The target is bacterial dihydropteroate synthase, possibly just one domain of it.

Target sequence: MTRTKIMGILNVTPDSFSDGGKYNTVESAVQRAEEMIAEGVDIIDIGGISTRPGYEEITVDEEMQRVIPVVKALTKLDVKLSVDTYRSEVAEAVMDLGVEMINDQWAGIYDERIFDVVAKYHGEIVFDA

Starting nanobody (the binder), numbered sequentially along its chain: QVQLVESGGGLVQAGGSLRLSCAASGSTFSDSVLGWYRQAPGKQRELVAAININGGPLYADSVKGRFTISRDNAKNTVYLQMNSLKPGDTAVYYCNLRSVRPSEFPSYWGQGTQVTVSS

Here is the predicted structure of the unmutated complex.
Amino acid sequence: MTRTKIMGILNVTPDSFSDGGKYNTVESAVQRAEEMIAEGVDIIDIGGISTRPGYEEITVDEEMQRVIPVVKALTKLDVKLSVDTYRSEVAEAVMDLGVEMINDQWAGIYDERIFDVVAKYHGEIVFDA
Amino acid sequence: QVQLVESGGGLVQAGGSLRLSCAASGSTFSDSVLGWYRQAPGKQRELVAAININGGPLYADSVKGRFTISRDNAKNTVYLQMNSLKPGDTAVYYCNLRSVRPSEFPSYWGQGTQVTVSS
Repeated sequence: MTRTKIMGILNVTPDSFSDGGKYNTVESAVQRAEEMIAEGVDIIDIGGISTRPGYEEITVDEEMQRVIPVVKALTKLDVKLSVDTYRSEVAEAVMDLGVEMINDQWAGIYDERIFDVVAKYHGEIVFDA
Repeated sequence: QVQLVESGGGLVQAGGSLRLSCAASGSTFSDSVLGWYRQAPGKQRELVAAININGGPLYADSVKGRFTISRDNAKNTVYLQMNSLKPGDTAVYYCNLRSVRPSEFPSYWGQGTQVTVSS
């Protein structure tokens, strides 16, 4: 039984200043994911939205446009995937593609239907520290 | 087990300000999403604001630009600064704590503090 797993953060937001926009293409996101796997990461957490103060909320469609192509490419890799989202529509779309884990920083407060979606796909939900 | 105690409510004129505090006792505050809800007479309890463990806030549309949620993990306290108060803000305000480790604790509520905004 794995007691603690290492989660690698993959931001696909255009405002990821620490990454310099390095992972804003599918090819660069795949390259970074492969590096993480080689470094021993157990779970790659893919995020298209920041919940930090001052960040503008994007539409569901915009979030999907950011994360779906990356998810599709990364499901081909031998690594567990998590998607950092708080909206049930996005969670359903990525879990339909094979994502096993949802990381919801609002613990269901934003959209409590996210719990029903995760249960429907027999997935896991975490609330990232 | 967690106990939440709200304070800072009261009677205030329209356009005025109040600051609500919610002090938590127990071990999980820094690992929790904190929220403020309110319930006016005859209405359902509604989310007012929430703050995640990283300090990112979420606001109901009716309070954006007027209310500010913040947290002080050293004091196990979450705050709601309420400015430009309107009579429609009159309600009992409740603090909510939801642990990010839900297998331990699902969520906790305070007893509430009354806010009354007179015209």

All structures and changes in binding described here come from computation, not from measurement.

## Design 1: position 50

Methionine goes in place of Ala50, in the binder's CDR2, and predicted affinity decreases. Neither this design nor the starting nanobody can be placed reliably on the target, so contacts offer no explanation. The starting sequence remains the incumbent.

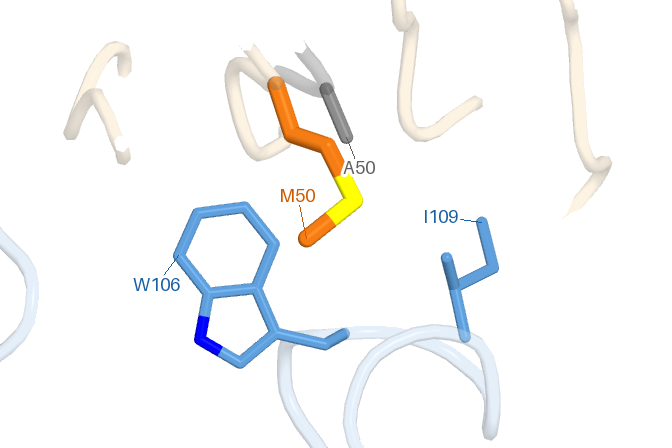
Methionine in place of Ala50, with the old side chain gray, the new one orange, and target residues Trp106 and Ile109 blue. Here and below, any dashes link polar atoms that lie close in one sampled model; the text follows the consensus of the predictions, so the two can differ.

## Design 2: position 99

With threonine in place of Ser99, in CDR3, the nanobody is expected to be a stronger binder. It now takes up a definite position, with Thr99 just grazing the target's Phe127. So light a contact hardly explains the gain; threonine's extra methyl group may instead help shape the loop. This design becomes the incumbent.

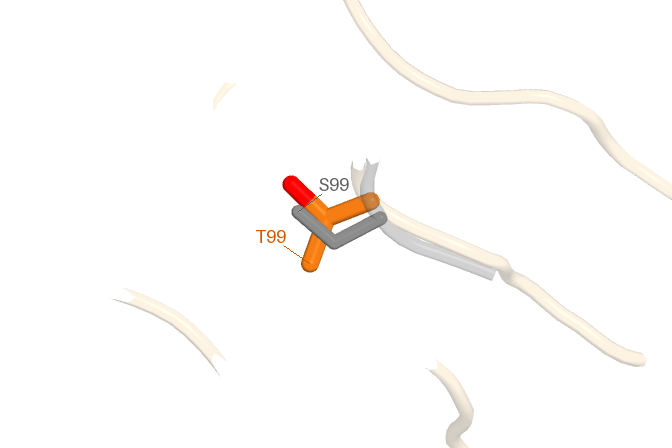
Threonine in place of Ser99, with no target residue near enough to show.

## Design 3: position 58

Glycine in place of Leu58, in CDR2, decreases predicted affinity. The leucine lies against the target's Trp106 and Tyr110, and with glycine the binder's placement becomes uncertain. Removing the side chain probably leaves those aromatic rings without a hydrophobic partner. Leu58 stays.

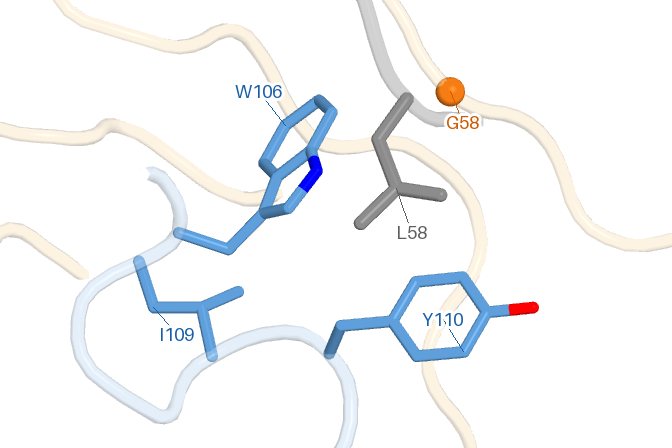
Glycine in place of Leu58, beside target Trp106, Ile109 and Tyr110.

## Design 4: position 99

Asparagine in place of Thr99 leaves predicted affinity about the same. Both side chains only brush the target's Phe127, so threonine's particular shape seems dispensable. A hydrogen bond from the binder's Asn52 to the target's Gln105 disappears, at no evident net cost. The incumbent keeps Thr99.

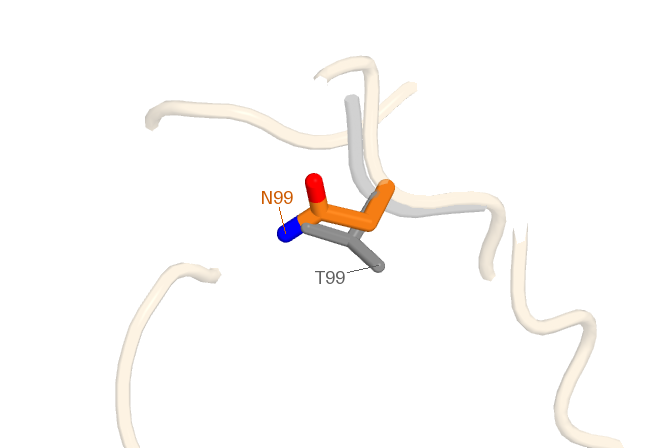
Asparagine in place of Thr99, with no target residue in view.

## Design 5: positions 100 and 104

CDR3 receives threonine in place of Val100 and aspartate in place of Glu104, and predicted affinity is essentially unchanged. Threonine, similar in shape to valine, still rests on the target's Phe127. Neither acidic residue at 104 makes a lasting contact with the target. The pair is tolerated but not adopted.

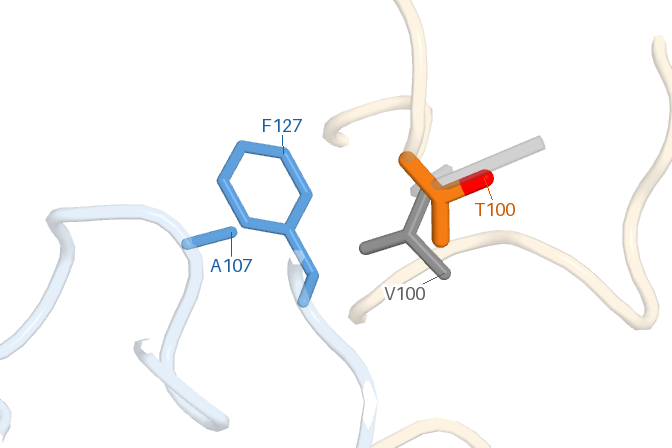
Threonine in place of Val100, near target Ala107 and Phe127.

## Design 6: position 33

Tryptophan in place of Val33, in CDR1, is expected to make a weaker binder. Valine sits against the target's Trp106 and Ala107. Tryptophan keeps both, extends to Gln105, Ile109 and Phe127, and hydrogen-bonds to the backbone of Gln105. Meanwhile the binder's Asn52 loses its bond to that glutamine. The large ring may crowd a site that valine already fits: more contact need not mean a better fit. Val33 is retained.

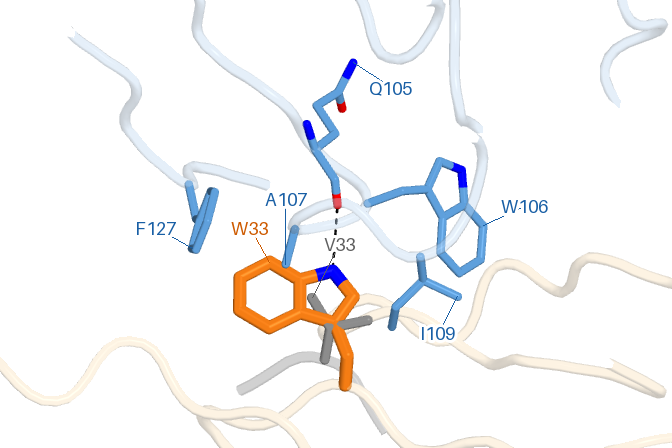
Tryptophan in place of Val33, among target Gln105, Trp106, Ala107, Ile109 and Phe127.

## Design 7: position 54

When CDR2 carries glycine in place of Asn54, predicted affinity increases. Both residues make only glancing contact with the target's Ala129, so the contacts do not account for the gain. Glycine permits backbone angles that other residues find costly, which could let the loop settle more easily. Gly54 joins Thr99 in the new incumbent.

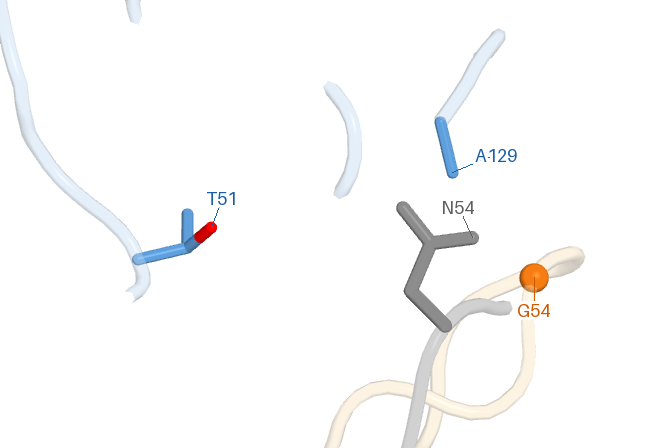
Glycine in place of Asn54, near target Thr51 and Ala129.

## Design 8: positions 33 and 58

Alanine in place of Val33 comes with phenylalanine in place of Leu58, and the design is expected to be a much weaker binder. Both original residues contact the target's Trp106, with the valine also meeting Ala107 and the leucine Tyr110. After the edits, no dependable binding geometry emerges. Shrinking one partner of Trp106 while enlarging another may spoil the fit, though neither edit can be blamed alone. Both are dropped.

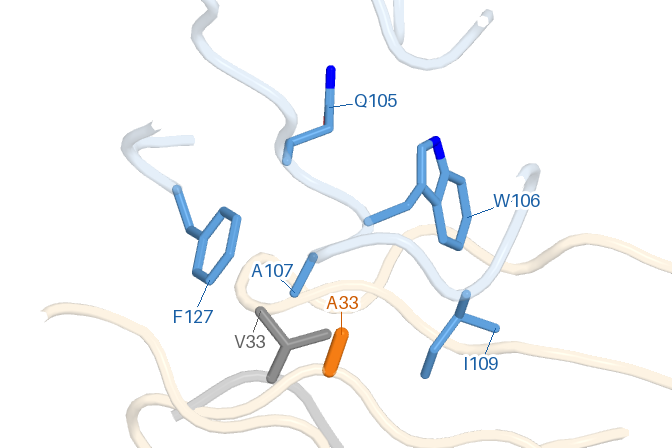
Alanine in place of Val33, with target Gln105, Trp106, Ala107, Ile109 and Phe127.

## Design 9: position 34

Predicted affinity decreases with proline in place of Leu34, in CDR1. Neither residue holds a contact with the target, but others shift. The binder's Ala50 leaves the target's Trp106, and its Asn52 switches hydrogen-bond partner from the target's Gln105 to Thr51. Proline restricts the backbone and lacks an amide hydrogen, so it may distort the structure supporting these residues. The incumbent stands.

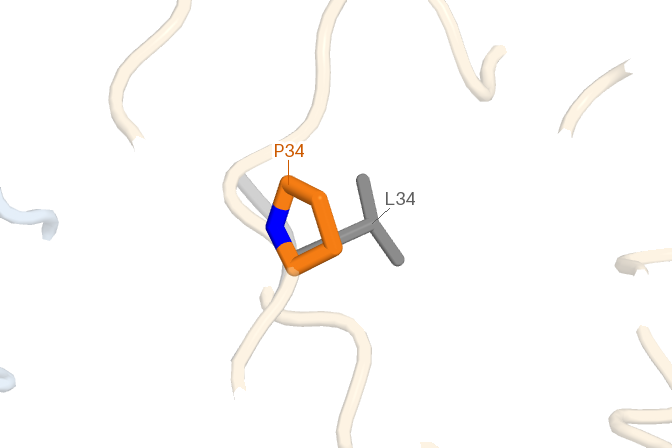
Proline in place of Leu34, with no target residue close enough to draw.

## Design 10: position 33

Threonine in place of Val33 sharply decreases predicted affinity. Where valine nestles against the target's Trp106 and Ala107, the threonine design has no well-defined placement. The edit keeps the shape but exchanges a methyl for a hydroxyl, which suggests that this site needs a nonpolar surface. The same exchange was tolerated at binder position 100, so surroundings matter. Val33 stays.

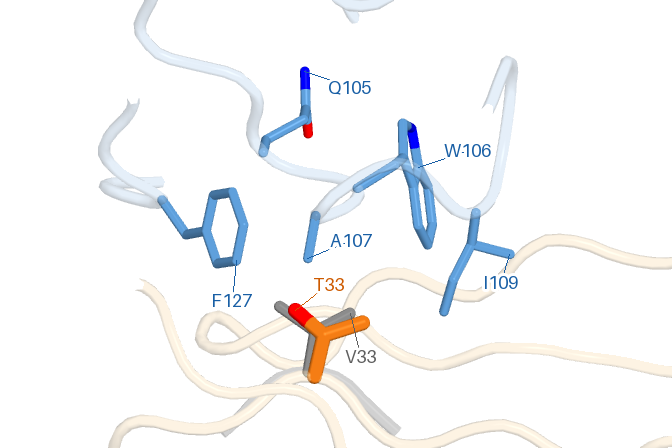
Threonine in place of Val33, facing target Gln105, Trp106, Ala107, Ile109 and Phe127.

## Design 11: position 50

With serine in place of Ala50, the nanobody is expected to be a far weaker binder. In the incumbent, alanine's methyl group tucks against the target's Trp106 and Ile109; with serine, the arrangement of the complex is unclear. Burying a hydroxyl among hydrophobic groups is probably costly. Together with the earlier methionine result, this points to a need for something both small and nonpolar. Ala50 is kept.

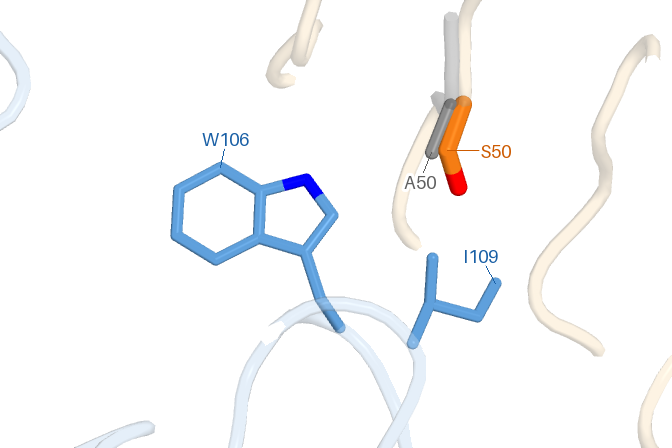
Serine in place of Ala50, next to target Trp106 and Ile109.

## Design 12: positions 34 and 54

This design has tyrosine in place of Leu34 and isoleucine in place of Gly54. Predicted affinity decreases greatly. Tyr34 skims the target's Ile109, where leucine had no lasting contact. Ile54, like glycine, only grazes the target's Ala129, which the binder's Ile53 now leans on. These added contacts do not explain the loss. Bulk at 34 or stiffness at 54 could strain the binder, but the two effects cannot be separated. Neither edit is kept.

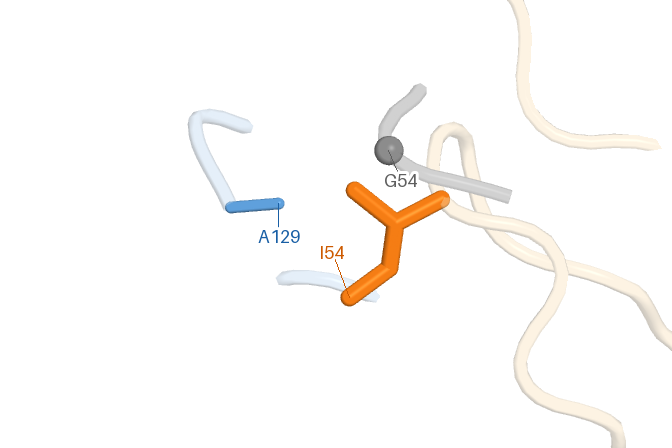
Isoleucine in place of Gly54, near target Ala129.

## Design 13: position 99

Arginine in place of Thr99 gives a design expected to be a weaker binder. It keeps the faint contact with the target's Phe127 and adds an equally faint one with Ala107, leaving the loss unexplained. Since threonine and asparagine fare alike, a long, charged side chain may suit this part of the loop less than a compact, neutral one. Thr99 remains.

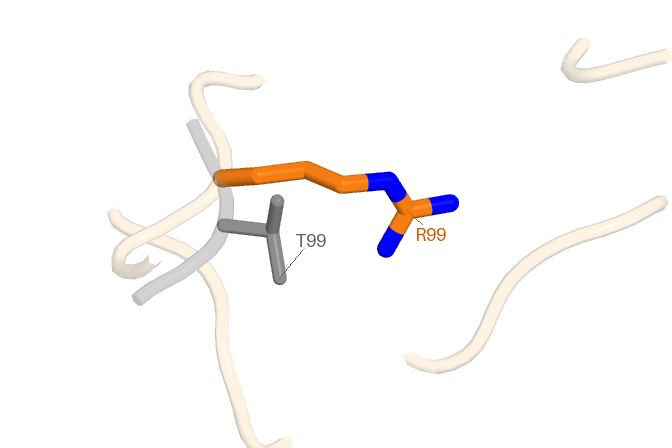
Arginine in place of Thr99, with no target residue within drawing range.

## Design 14: position 98

Tyrosine in place of Arg98, in CDR3, decreases predicted affinity. The arginine lies along the target's Ala107 and Ile109, hydrogen-bonds to the backbone of Ala107, and forms a salt bridge with Glu112. Tyrosine preserves the nonpolar contacts and reaches the target's Phe115, but makes neither polar interaction. The extra packing apparently cannot repay that loss, and the incumbent keeps Arg98.

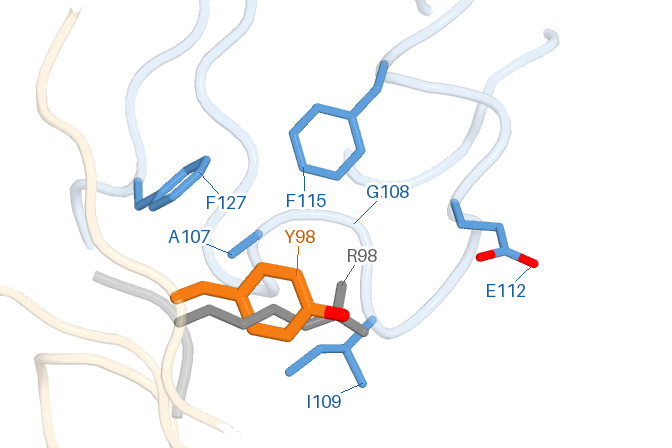
Tyrosine in place of Arg98, with target Ala107, Ile109, Glu112 and Phe115.

## Design 15: positions 56 and 103

Glutamate in place of Gly56, in CDR2, is paired with glycine in place of Ser103, in CDR3, and predicted affinity increases. Gly56 only brushes the target's Trp106, whereas glutamate also lightly reaches Thr51 and Gln105. Position 103 has no persistent target contact before or after. Broader coverage by CDR2 or greater freedom in CDR3 might help, but neither edit is tested alone. Both pass into the new incumbent.

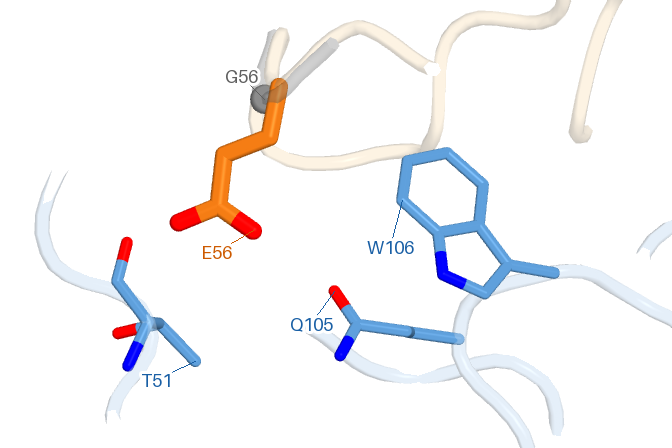
Glutamate in place of Gly56, near target Thr51, Gln105 and Trp106.

## Design 16: position 33

A nanobody with methionine in place of Val33 is expected to be a much weaker binder. Methionine keeps valine's contacts with the target's Trp106 and Ala107 and adds Ile109 and Phe127. Elsewhere, the binder's Phe105 gains contact with the target's Ala107 and Val126, but Ala50 loses the target's Ile109 and Asn52 loses its hydrogen bond to Gln105. As with tryptophan, a larger side chain seems to displace its neighbors, so being hydrophobic is not enough. The edit is discarded.

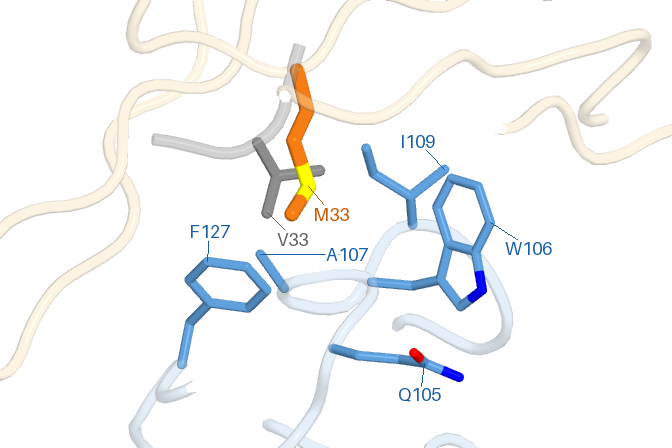
Methionine in place of Val33, among target Gln105, Trp106, Ala107, Ile109 and Phe127.

## Design 17: position 57

Predicted affinity holds about steady with threonine in place of Pro57, in CDR2. Either residue only skims the target's Trp106. The binder's Glu56 settles more closely against that ring, without a clear benefit. Proline's rigidity seems unnecessary here, but the incumbent is left as it is.

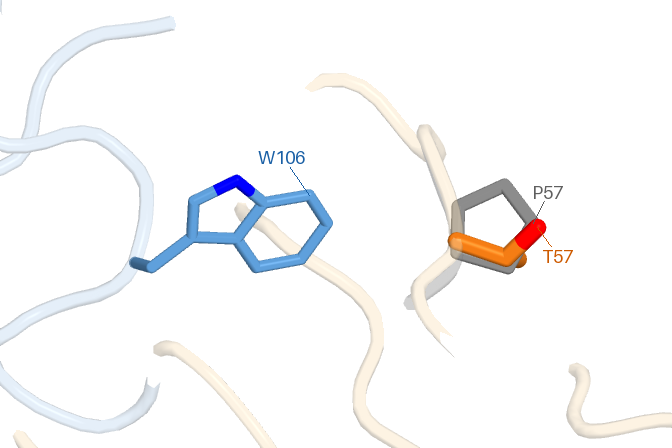
Threonine in place of Pro57, beside target Trp106.

## Design 18: positions 52 and 98

Arginine in place of Asn52, together with lysine in place of Arg98, decreases predicted affinity steeply. In the incumbent, Asn52 hydrogen-bonds to the target's Gln105 and rests on Trp106, while Arg98 engages Ala107, Ile109 and Glu112. The edited binder finds no reliable placement. Arginine may be too long for position 52, and lysine keeps the charge at 98 but lacks arginine's flat, hydrogen-bonding guanidinium group. Either or both could be responsible, and neither is carried forward.

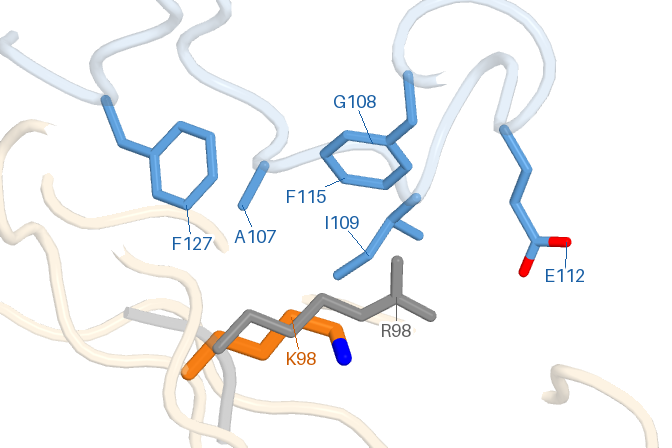
Lysine in place of Arg98, with target Ala107, Ile109, Glu112 and Phe115.

## What the target wants

The best design overall is design 15, which carries Gly54, Glu56, Thr99 and Gly103. It is expected to be a much stronger binder than the starting nanobody, though its modelled interface is only moderately certain.

Final sequence: QVQLVESGGGLVQAGGSLRLSCAASGSTFSDSVLGWYRQAPGKQRELVAAINIGGEPLYADSVKGRFTISRDNAKNTVYLQMNSLKPGDTAVYYCNLRTVRPGEFPSYWGQGTQVTVSS

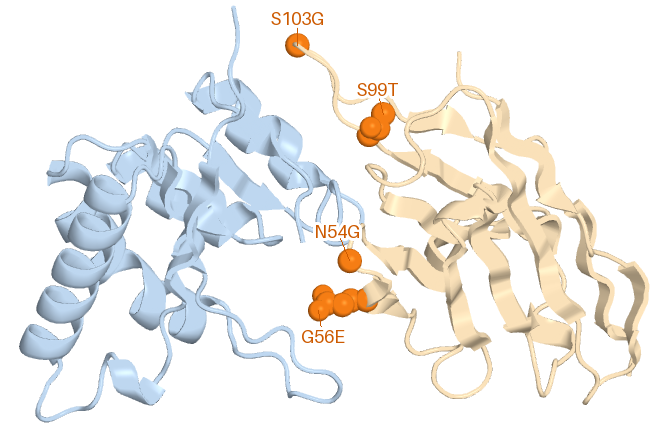
The final complex, with the target pale blue, the binder pale orange, and side chains that differ from the start as orange spheres.

The predictions favor a close, nonpolar fit around the target's Trp106, Ala107 and Ile109. The binder supplies a compact hydrophobic Val33, a small Ala50 and an aliphatic Leu58, with framework Leu47 also against Ile109. A second hydrophobic patch centers on the target's Phe127, met by the binder's Ile53, Val100 and Phe105, the last also covering the target's Phe115 and Ile125. Of these binder residues, only Val100 is varied, and threonine appears acceptable there.

For polar interactions, the predictions favor arginine at binder position 98, where it reaches both the target's Glu112 and the backbone of Ala107. The binder's Asn52 provides a hydrogen bond to the target's Gln105, although one design loses it without evident cost.

The predicted gains all come from edits with little or no direct target contact: threonine at 99, glycine at 54, and Glu56 with Gly103 as a pair. The predictions argue against added bulk or a hydroxyl at 33 or 50, removing the side chain at 58, proline at 34, arginine at 99, and trading the polar interactions of Arg98 for aromatic packing.